Redesigning an antibody against a Campylobacter beta-lactamase

The target was a beta-lactamase from Campylobacter iguaniorum. The site was a mostly helical surface that mixes aromatic and charged side chains, together with a loop near the start of the chain.

Target sequence: MRKLVLFLFVALFLGCANNSQNLQKSSNLQTSKPRDIKLENLEKECFNGKKEACKELADSLQSKGEFEEAAKIYDYTCVKFQYIPACLSLAHLFETGKGVKQDLNVAKDIYTRACYSGDKQSCTKIR

The binder was an antibody Fv, with a heavy chain (HC) and a light chain (LC).

Starting design: VH: EVKLEESGGGLVQPGGSMKLSCAASGFTIGSVNTDWVRQSPEKGLEWVAEIVKLRHSIAIHYAESVKGRFTVSRDDSKSSVYLQMNSLRAEDTGIYYCSGEYIYYWGQGTLVTVSA VL: QVVLTQSPGIMSASPGEKVTITCSASSSVFAMYWFQQKPGTSPKLWIYSAAILASGVPARFRGSGSGTSYSLTISRMEAEDAATYYCQQNYYSATTFGGGTKLEIK

A model of the two together, with the target as the first chain:
Amino acid sequence: MRKLVLFLFVALFLGCANNSQNLQKSSNLQTSKPRDIKLENLEKECFNGKKEACKELADSLQSKGEFEEAAKIYDYTCVKFQYIPACLSLAHLFETGKGVKQDLNVAKDIYTRACYSGDKQSCTKIR
Amino acid sequence: EVKLEESGGGLVQPGGSMKLSCAASGFTIGSVNTDWVRQSPEKGLEWVAEIVKLRHSIAIHYAESVKGRFTVSRDDSKSSVYLQMNSLRAEDTGIYYCSGEYIYYWGQGTLVTVSA
Amino acid sequence: QVVLTQSPGIMSASPGEKVTITCSASSSVFAMYWFQQKPGTSPKLWIYSAAILASGVPARFRGSGSGTSYSLTISRMEAEDAATYYCQQNYYSATTFGGGTKLEIK
């Protein structure tokens, strides 16, 4: 698997990401599920340029086991806002292979960049 | 295996309009973003616009030089992205590339010439 | 917006020479990307995240830097390395390219 521009390419290439086979059963969904208003508000704030809301959205998706979607949002937030906390969350997904194909070299590179940017915890990850 | 192909370029007069298409084929990578980048001898590579889709939202960003004149759109059913260019100026002349996955995949480009 | 200034604009190198191309950013960026372009072709990603070589890039290439100062180095110039090299950064609402460095073989 190749590493590419920004970190997200590996995640997007994995149609067999760690999620069980998602049924792309859409549009039949006049869903009876309650709207998740918290996620809707976070998404709105994220796309209005609020990087903290972007990370919180991805964190919420990750806690629900939606690792591939979380990885996409972490990557967007890391790259477009250069928001180090989102970069670190993305690196952890690459370390563990959740939502993306495991790639320890990509994870180490992210931690290295974060360390040079002043995040001292990341410096312990690159030794 | 993703293949991007631009089309729709050609000769246009200043003040005219033109619509470029970018068609993706092969594996659709569920692209988070698609960028338009142009190239001219005078300015080299110049980012033009990006369209990003995450979950249910679309964000579009434009270079300052094209804001208000250019519009990006996407049609997922055709795996395509479009660049509508209005009020064209001579400085818009160049080769227009579409690129996906944060500029990893590049098409071959389509030439736009804006000439009086 | 972040302005990227490449130096030099043009240079020549003999086969076997060490080549260094620099990219200076007007403000600190998290990562820097490098593209190689040969005449008549599209740009190709060459180095991403400042230091990671793209697939198929020869090991004689190296990227380095952090903050506002980045470089691309070729340890020993080969004829096939003659090309224009662009740096690029992708900060929100400020995606920009450097002006390019045309590298020629002597």

All structures and outcomes here were predicted by computer, and none was tested experimentally. Numbering runs sequentially along each chain, not by an antibody scheme, and residues without an HC or LC label belong to the target. Each round changed the running best, initially the starting design.

Round 1 combined HC H56M, HC I58E and LC S49T. HC H56 hydrogen-bonded to E43 through its backbone, HC I58 grazed F47, and LC S49 lay against F7 and hydrogen-bonded to D109. With these changes, the binder likely ranked far below the running best. No reliable pose emerged, so the contacts offered no explanation.

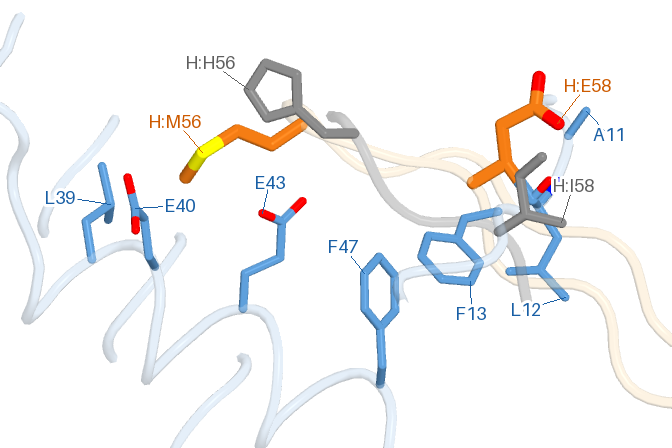
HC H56M and HC I58E near target E40, E43 and F47, with old side chains gray, new ones orange and target residues blue. These views use one predicted model apiece and draw its polar contacts as dashes; some don't hold up in repeat predictions, and the text doesn't count them.

Round 2 paired HC L54Y with LC A50T. The leucine rested on F47, K72 and Y76, while the alanine just reached R113. As I read the prediction, the pair was a large loss for binding. The variant could not be placed with confidence, and neither change could be blamed alone.

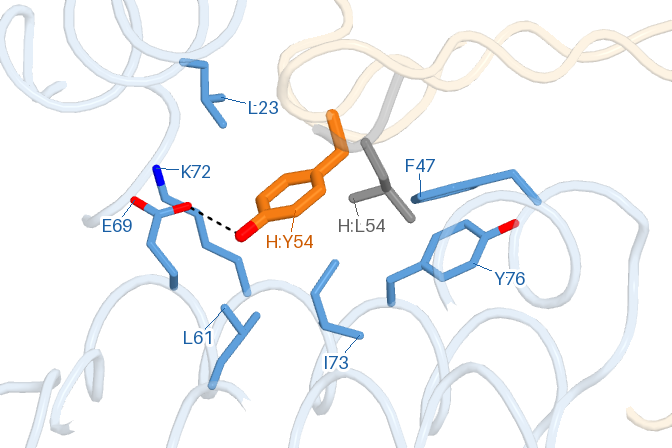
HC L54Y among target F47, E69, K72, I73 and Y76.

Round 3 tried HC Y104E with LC A50T. The tyrosine hydrogen-bonded to R2 and lay against R2, L4, V5 and F9, and the alanine brushed R113. In silico, the variant's affinity declined relative to the running best. In a shifted pose, the glutamate touched only L6, the threonine made no lasting contact, and LC S49 left F7. Less cover for the target's greasy loop may have contributed in this setting.

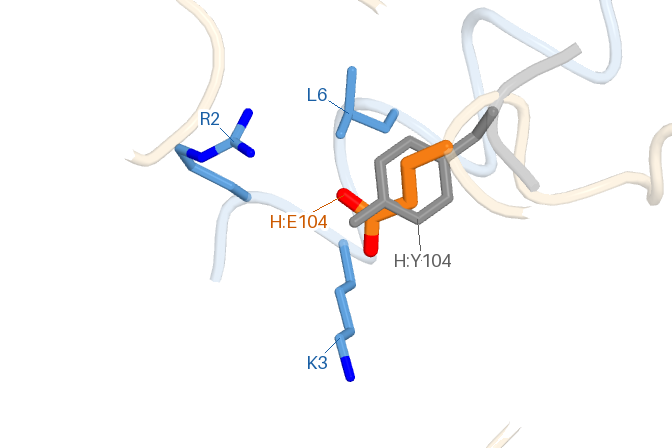
HC Y104E near target R2, K3 and L6, with the old binder laid onto the new pose.

Round 4 built HC L54K from the running best, replacing the leucine on F47, K72 and Y76. Toward the target, it was predicted to be the weaker binder. There was no dependable pose, but a positive charge probably suited this largely hydrophobic patch poorly, especially beside K72.

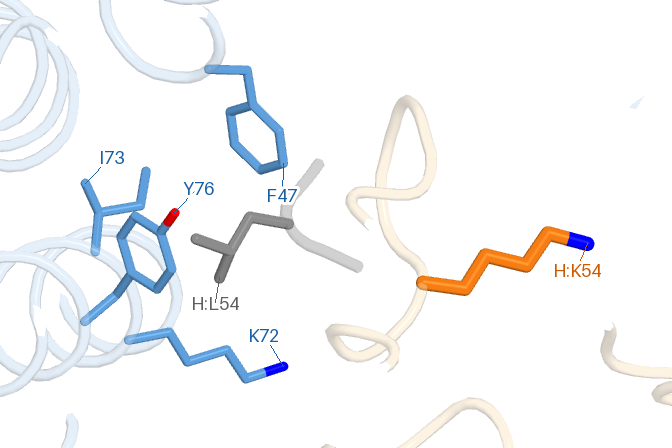
HC L54K laid onto the earlier pose, beside target F47, K72, I73 and Y76.

Round 5 made LC S28V, at a serine that only skimmed Q82. With this change, the binder likely ranked below the running best. The valine found no steady partner and the pose moved. LC F30 lost its backbone hydrogen bond to Q82 and its contact with I84, and HC Y104 stopped packing against R2. The branched side chain may have disturbed the loop carrying LC F30.

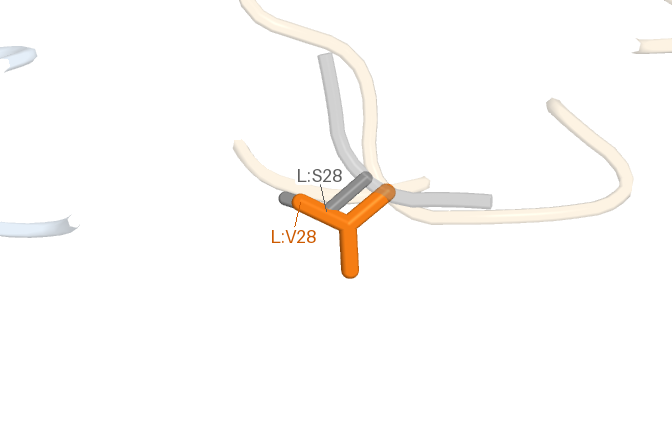
LC S28V, with the old binder laid onto the new pose and no target residue close enough to draw.

Round 6 tested HC E50R, at a glutamate that formed a salt bridge with K80. The way I see it, this was a large predicted loss for binding. No trustworthy pose came back, but the reversal presumably turned attraction to K80 into repulsion.

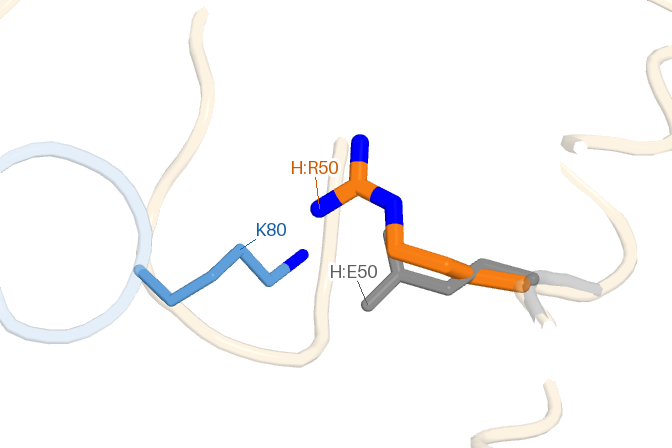
HC E50R laid onto the earlier pose, beside target K80.

Round 7 combined HC Y104E, LC A50T and LC Y91G. HC Y104 covered R2, L4, V5 and F9, LC A50 brushed R113, and LC Y91 leaned on Q82. In silico, affinity improved over the running best, and all three changes were carried forward. HC E104 touched L6, LC T50 grazed R113, and LC G91 made a backbone hydrogen bond to K80. In the shifted pose, LC Y92 gained hydrogen bonds to the backbones of F47 and G49, while HC V32 left K72 and LC S49 left F7. Only LC Y91G separated this variant from round 3, so it made the difference in this background. Glycine's flexibility plausibly let the neighboring tyrosine settle against the target.

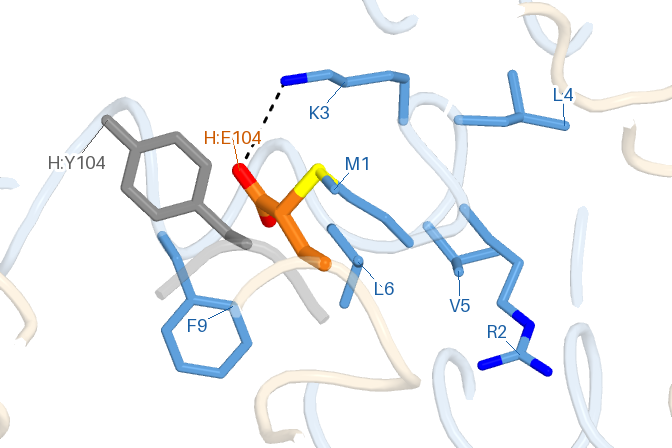
HC Y104E beside target R2, L4, V5, L6 and F9.

Round 8 built LC Y92P from the new running best. Besides bonding to F47 and G49, this tyrosine contacted N48 and F81 and shared a backbone-to-backbone hydrogen bond with K80. The variant was the weaker binder in the prediction. Proline only grazed K80 and F81, and LC G91 lost its bond to K80, although the shifted pose added polar contacts elsewhere. Proline has neither a hydroxyl nor a backbone NH, which probably explained the loss.

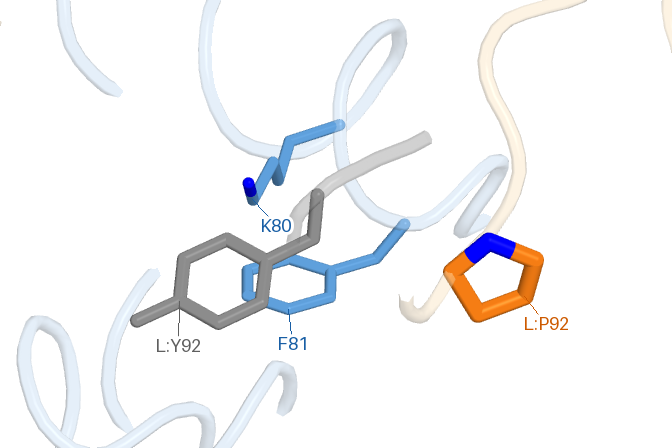
LC Y92P near target K80 and F81, with the old binder laid onto the new pose.

Round 9 brought together HC I29S, HC V32F and HC R55K. The first two positions had no steady contact, while the arginine formed a salt bridge with E43 and lay along L61 and I73. With these changes, the binder likely fell far below the running best. The serine and phenylalanine found no partners, the lysine barely reached E43, E66 and E69, and HC L54 slid off K72 and Y76. Lysine may have been a poor stand-in for arginine's broad charged group, but no variant isolated it.

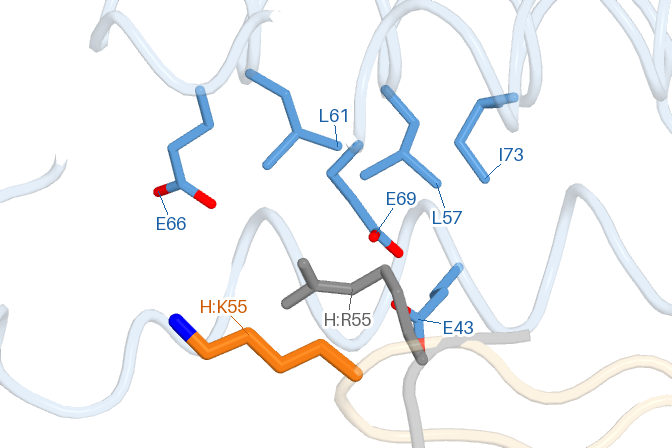
HC R55K near target E43, L61, E66, E69 and I73.

Round 10 paired HC L54Y with LC I52L. The leucine sat on F47, K72 and Y76, and the isoleucine on D109. I read the pair as a predicted gain for binding, and both were kept. HC Y54 packed against E43, F47 and I73 and hydrogen-bonded to E69, while LC L52 stayed on D109. As the pose moved, HC R55 traded its salt bridge with E43 for bridges with E66 and E69, and LC F30 gained C78. Tyrosine's ring and hydroxyl seemed to suit a hydrophobic patch with an acidic rim. Yet it was also part of round 2's predicted loss, so any benefit apparently depended on the surrounding changes.

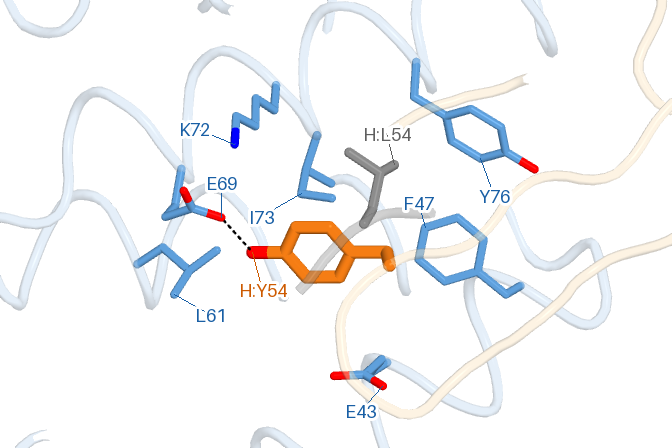
HC L54Y among target E43, F47, E69 and I73.

Round 11 combined HC E104W, LC S28H and LC F30R. The glutamate touched L6, the serine had no steady partner, and the phenylalanine nestled among C78, Q82, I84, C87 and R113. Computed affinity declined sharply relative to the running best. The tryptophan reached R2 and V79, but the histidine held nothing and the arginine merely brushed K51. The binder shifted, losing backbone hydrogen bonds to E43 and the bond to D109. My main suspect was the exchange of a well-packed ring for a positive charge near R113.

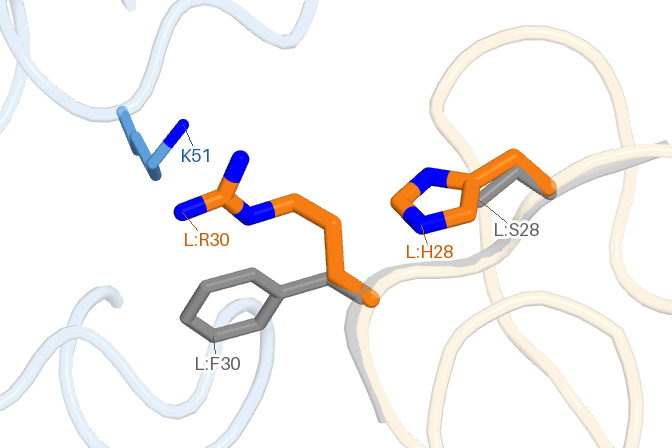
LC F30R and LC S28H with target K51, the old binder laid onto the new pose.

Round 12 built HC R55G, HC S57L and HC Y102P into the running best. The arginine paired with E66 and E69, the serine hydrogen-bonded to E43 and touched F47, and the tyrosine rested on R2. The variant was predicted to be much the weaker binder. It had no reliable pose, so lost charge, a lost hydroxyl and a bent loop all remained possible causes.

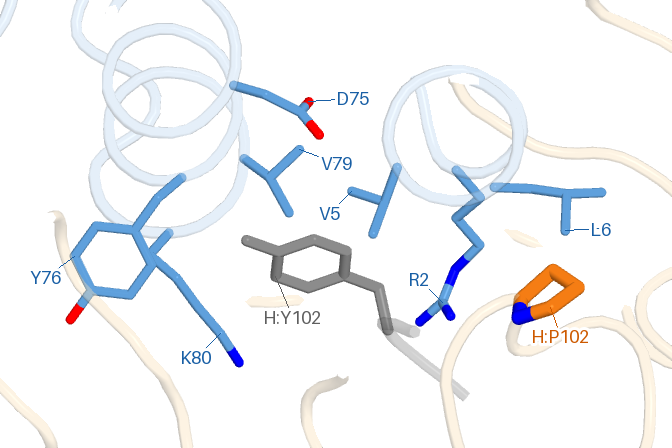
HC Y102P laid onto the earlier pose, near target R2, V5, L6, V79 and K80.

Round 13 tried HC V32F alone, at a valine that barely reached F9. With this change, the binder likely ranked above the running best, and it took that place. The pose adjusted, the ring packed against F47, K72, I73 and Y76, and HC Y54 gained K72. The larger side chain probably filled hydrophobic space that valine could not reach. It had found no contact in round 9, when the residues around it were different.

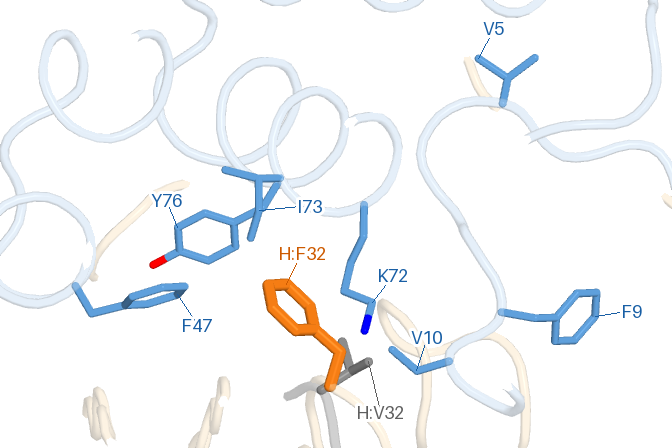
HC V32F beside target F47, K72, I73 and Y76.

Round 14 combined HC S57Y, LC S28Y and LC F30N. HC S57 held E43 and touched F47, LC S28 skimmed Q82, and LC F30 occupied its patch around I84 and C87. To my eye, the set was a large modelled loss for binding. HC Y57 only grazed E43, LC Y28 had no steady contact, and LC N30 hydrogen-bonded to the backbone of F81. In the altered pose, HC H56 and LC S49 lost their hydrogen bonds. Crowding at E43 and the missing phenylalanine could both have contributed.

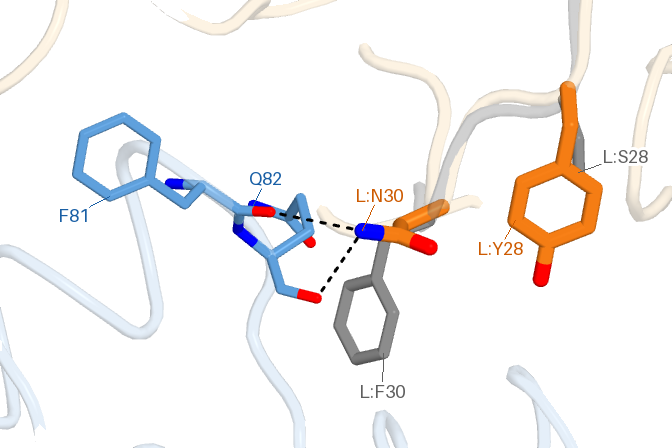
LC F30N and LC S28Y near target F81 and Q82, with the old binder laid onto the new pose.

Round 15 made HC Y54I. The tyrosine contacted E43, F47, K72 and I73 and hydrogen-bonded to E69. In silico, affinity dropped far below that of the running best. Isoleucine packed against F47, I73 and Y76 but could not bond to E69. HC R55 swung back to E43, HC V52 left F47, and LC Y92 lost its bond to G49. Hydrophobic contact alone seemed insufficient to hold this pose.

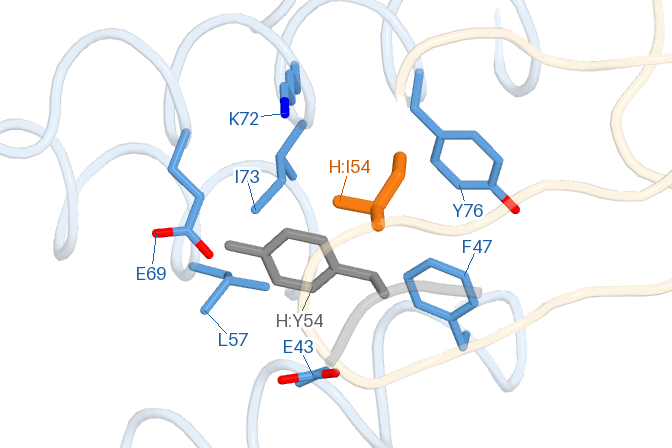
HC Y54I among target F47, E69, I73 and Y76.

Round 16 built HC H56N from the running best, at a histidine whose backbone hydrogen-bonded to E43. It was predicted to be neither stronger nor weaker, and was not kept. Asparagine made the same bond, presumably because it did not depend on the side chain.

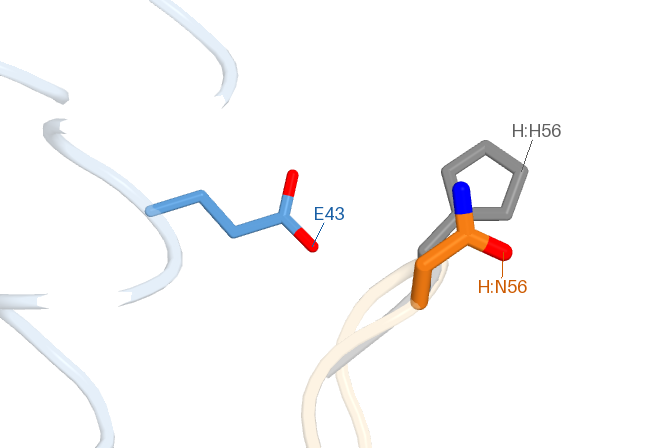
HC H56N beside target E43.

Round 17 tested HC Y105F, at a tyrosine that by then had no steady target contact. With this change, the binder likely ranked alongside the running best, which stayed as it was. Phenylalanine made no steady contact either, so the hydroxyl probably mattered little.

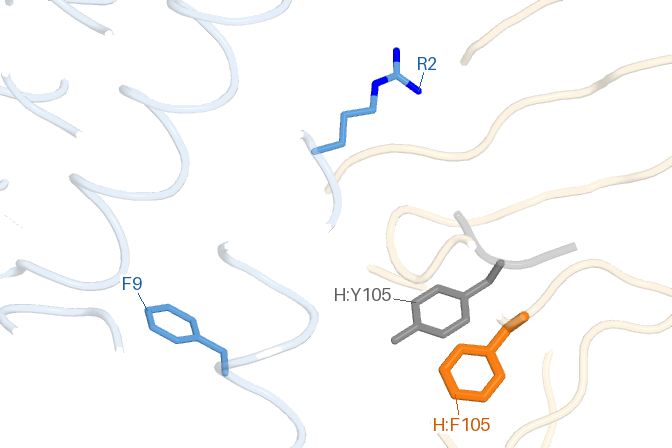
HC Y105F with target R2 and F9.

The overall best was the round 13 design, predicted to bind far better than the start and with a confidently modelled interface. It carried HC V32F, HC L54Y, HC Y104E, LC A50T, LC I52L and LC Y91G.

Final design: VH: EVKLEESGGGLVQPGGSMKLSCAASGFTIGSFNTDWVRQSPEKGLEWVAEIVKYRHSIAIHYAESVKGRFTVSRDDSKSSVYLQMNSLRAEDTGIYYCSGEYIEYWGQGTLVTVSA VL: QVVLTQSPGIMSASPGEKVTITCSASSSVFAMYWFQQKPGTSPKLWIYSTALLASGVPARFRGSGSGTSYSLTISRMEAEDAATYYCQQNGYSATTFGGGTKLEIK

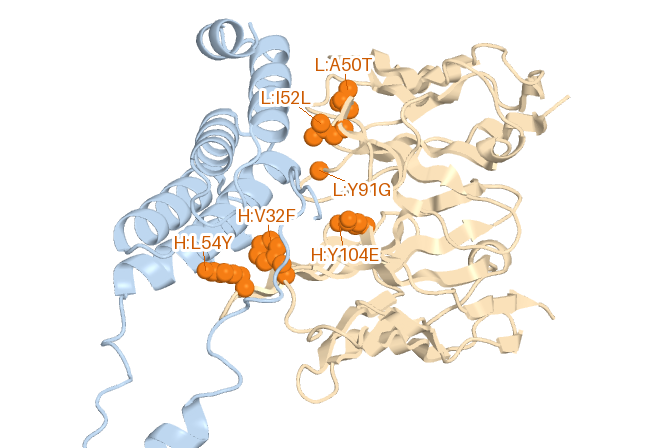
The final complex, with the target pale blue, the binder pale orange and side chains that differ from the start as orange spheres.

On the heavy chain, the predictions favored aromatic rings over the target's patch of F47, K72, I73 and Y76: phenylalanine at HC 32, and tyrosine at HC 54 with its hydrogen bond to E69. Around them they favored complementary polar partners, with HC E50 facing K80, HC R55 facing E66, and a small HC S57 bonding to E43.

On the light chain, they favored LC F30 against C78, I84 and C87, and a flexible LC G91 beside LC Y92, which bonded to the target's backbone. LC S49 and LC T50 added hydrogen bonds to D109 and R113.

The predictions argued against positive charge at HC 50 or HC 54, isoleucine in place of HC Y54, proline at LC 92 and valine at LC 28. Replacing LC F30, HC R55 or HC S57 also fared badly, though those changes were only tried in combinations. Mild substitutions were tolerated where a residue used only its backbone or made no steady contact.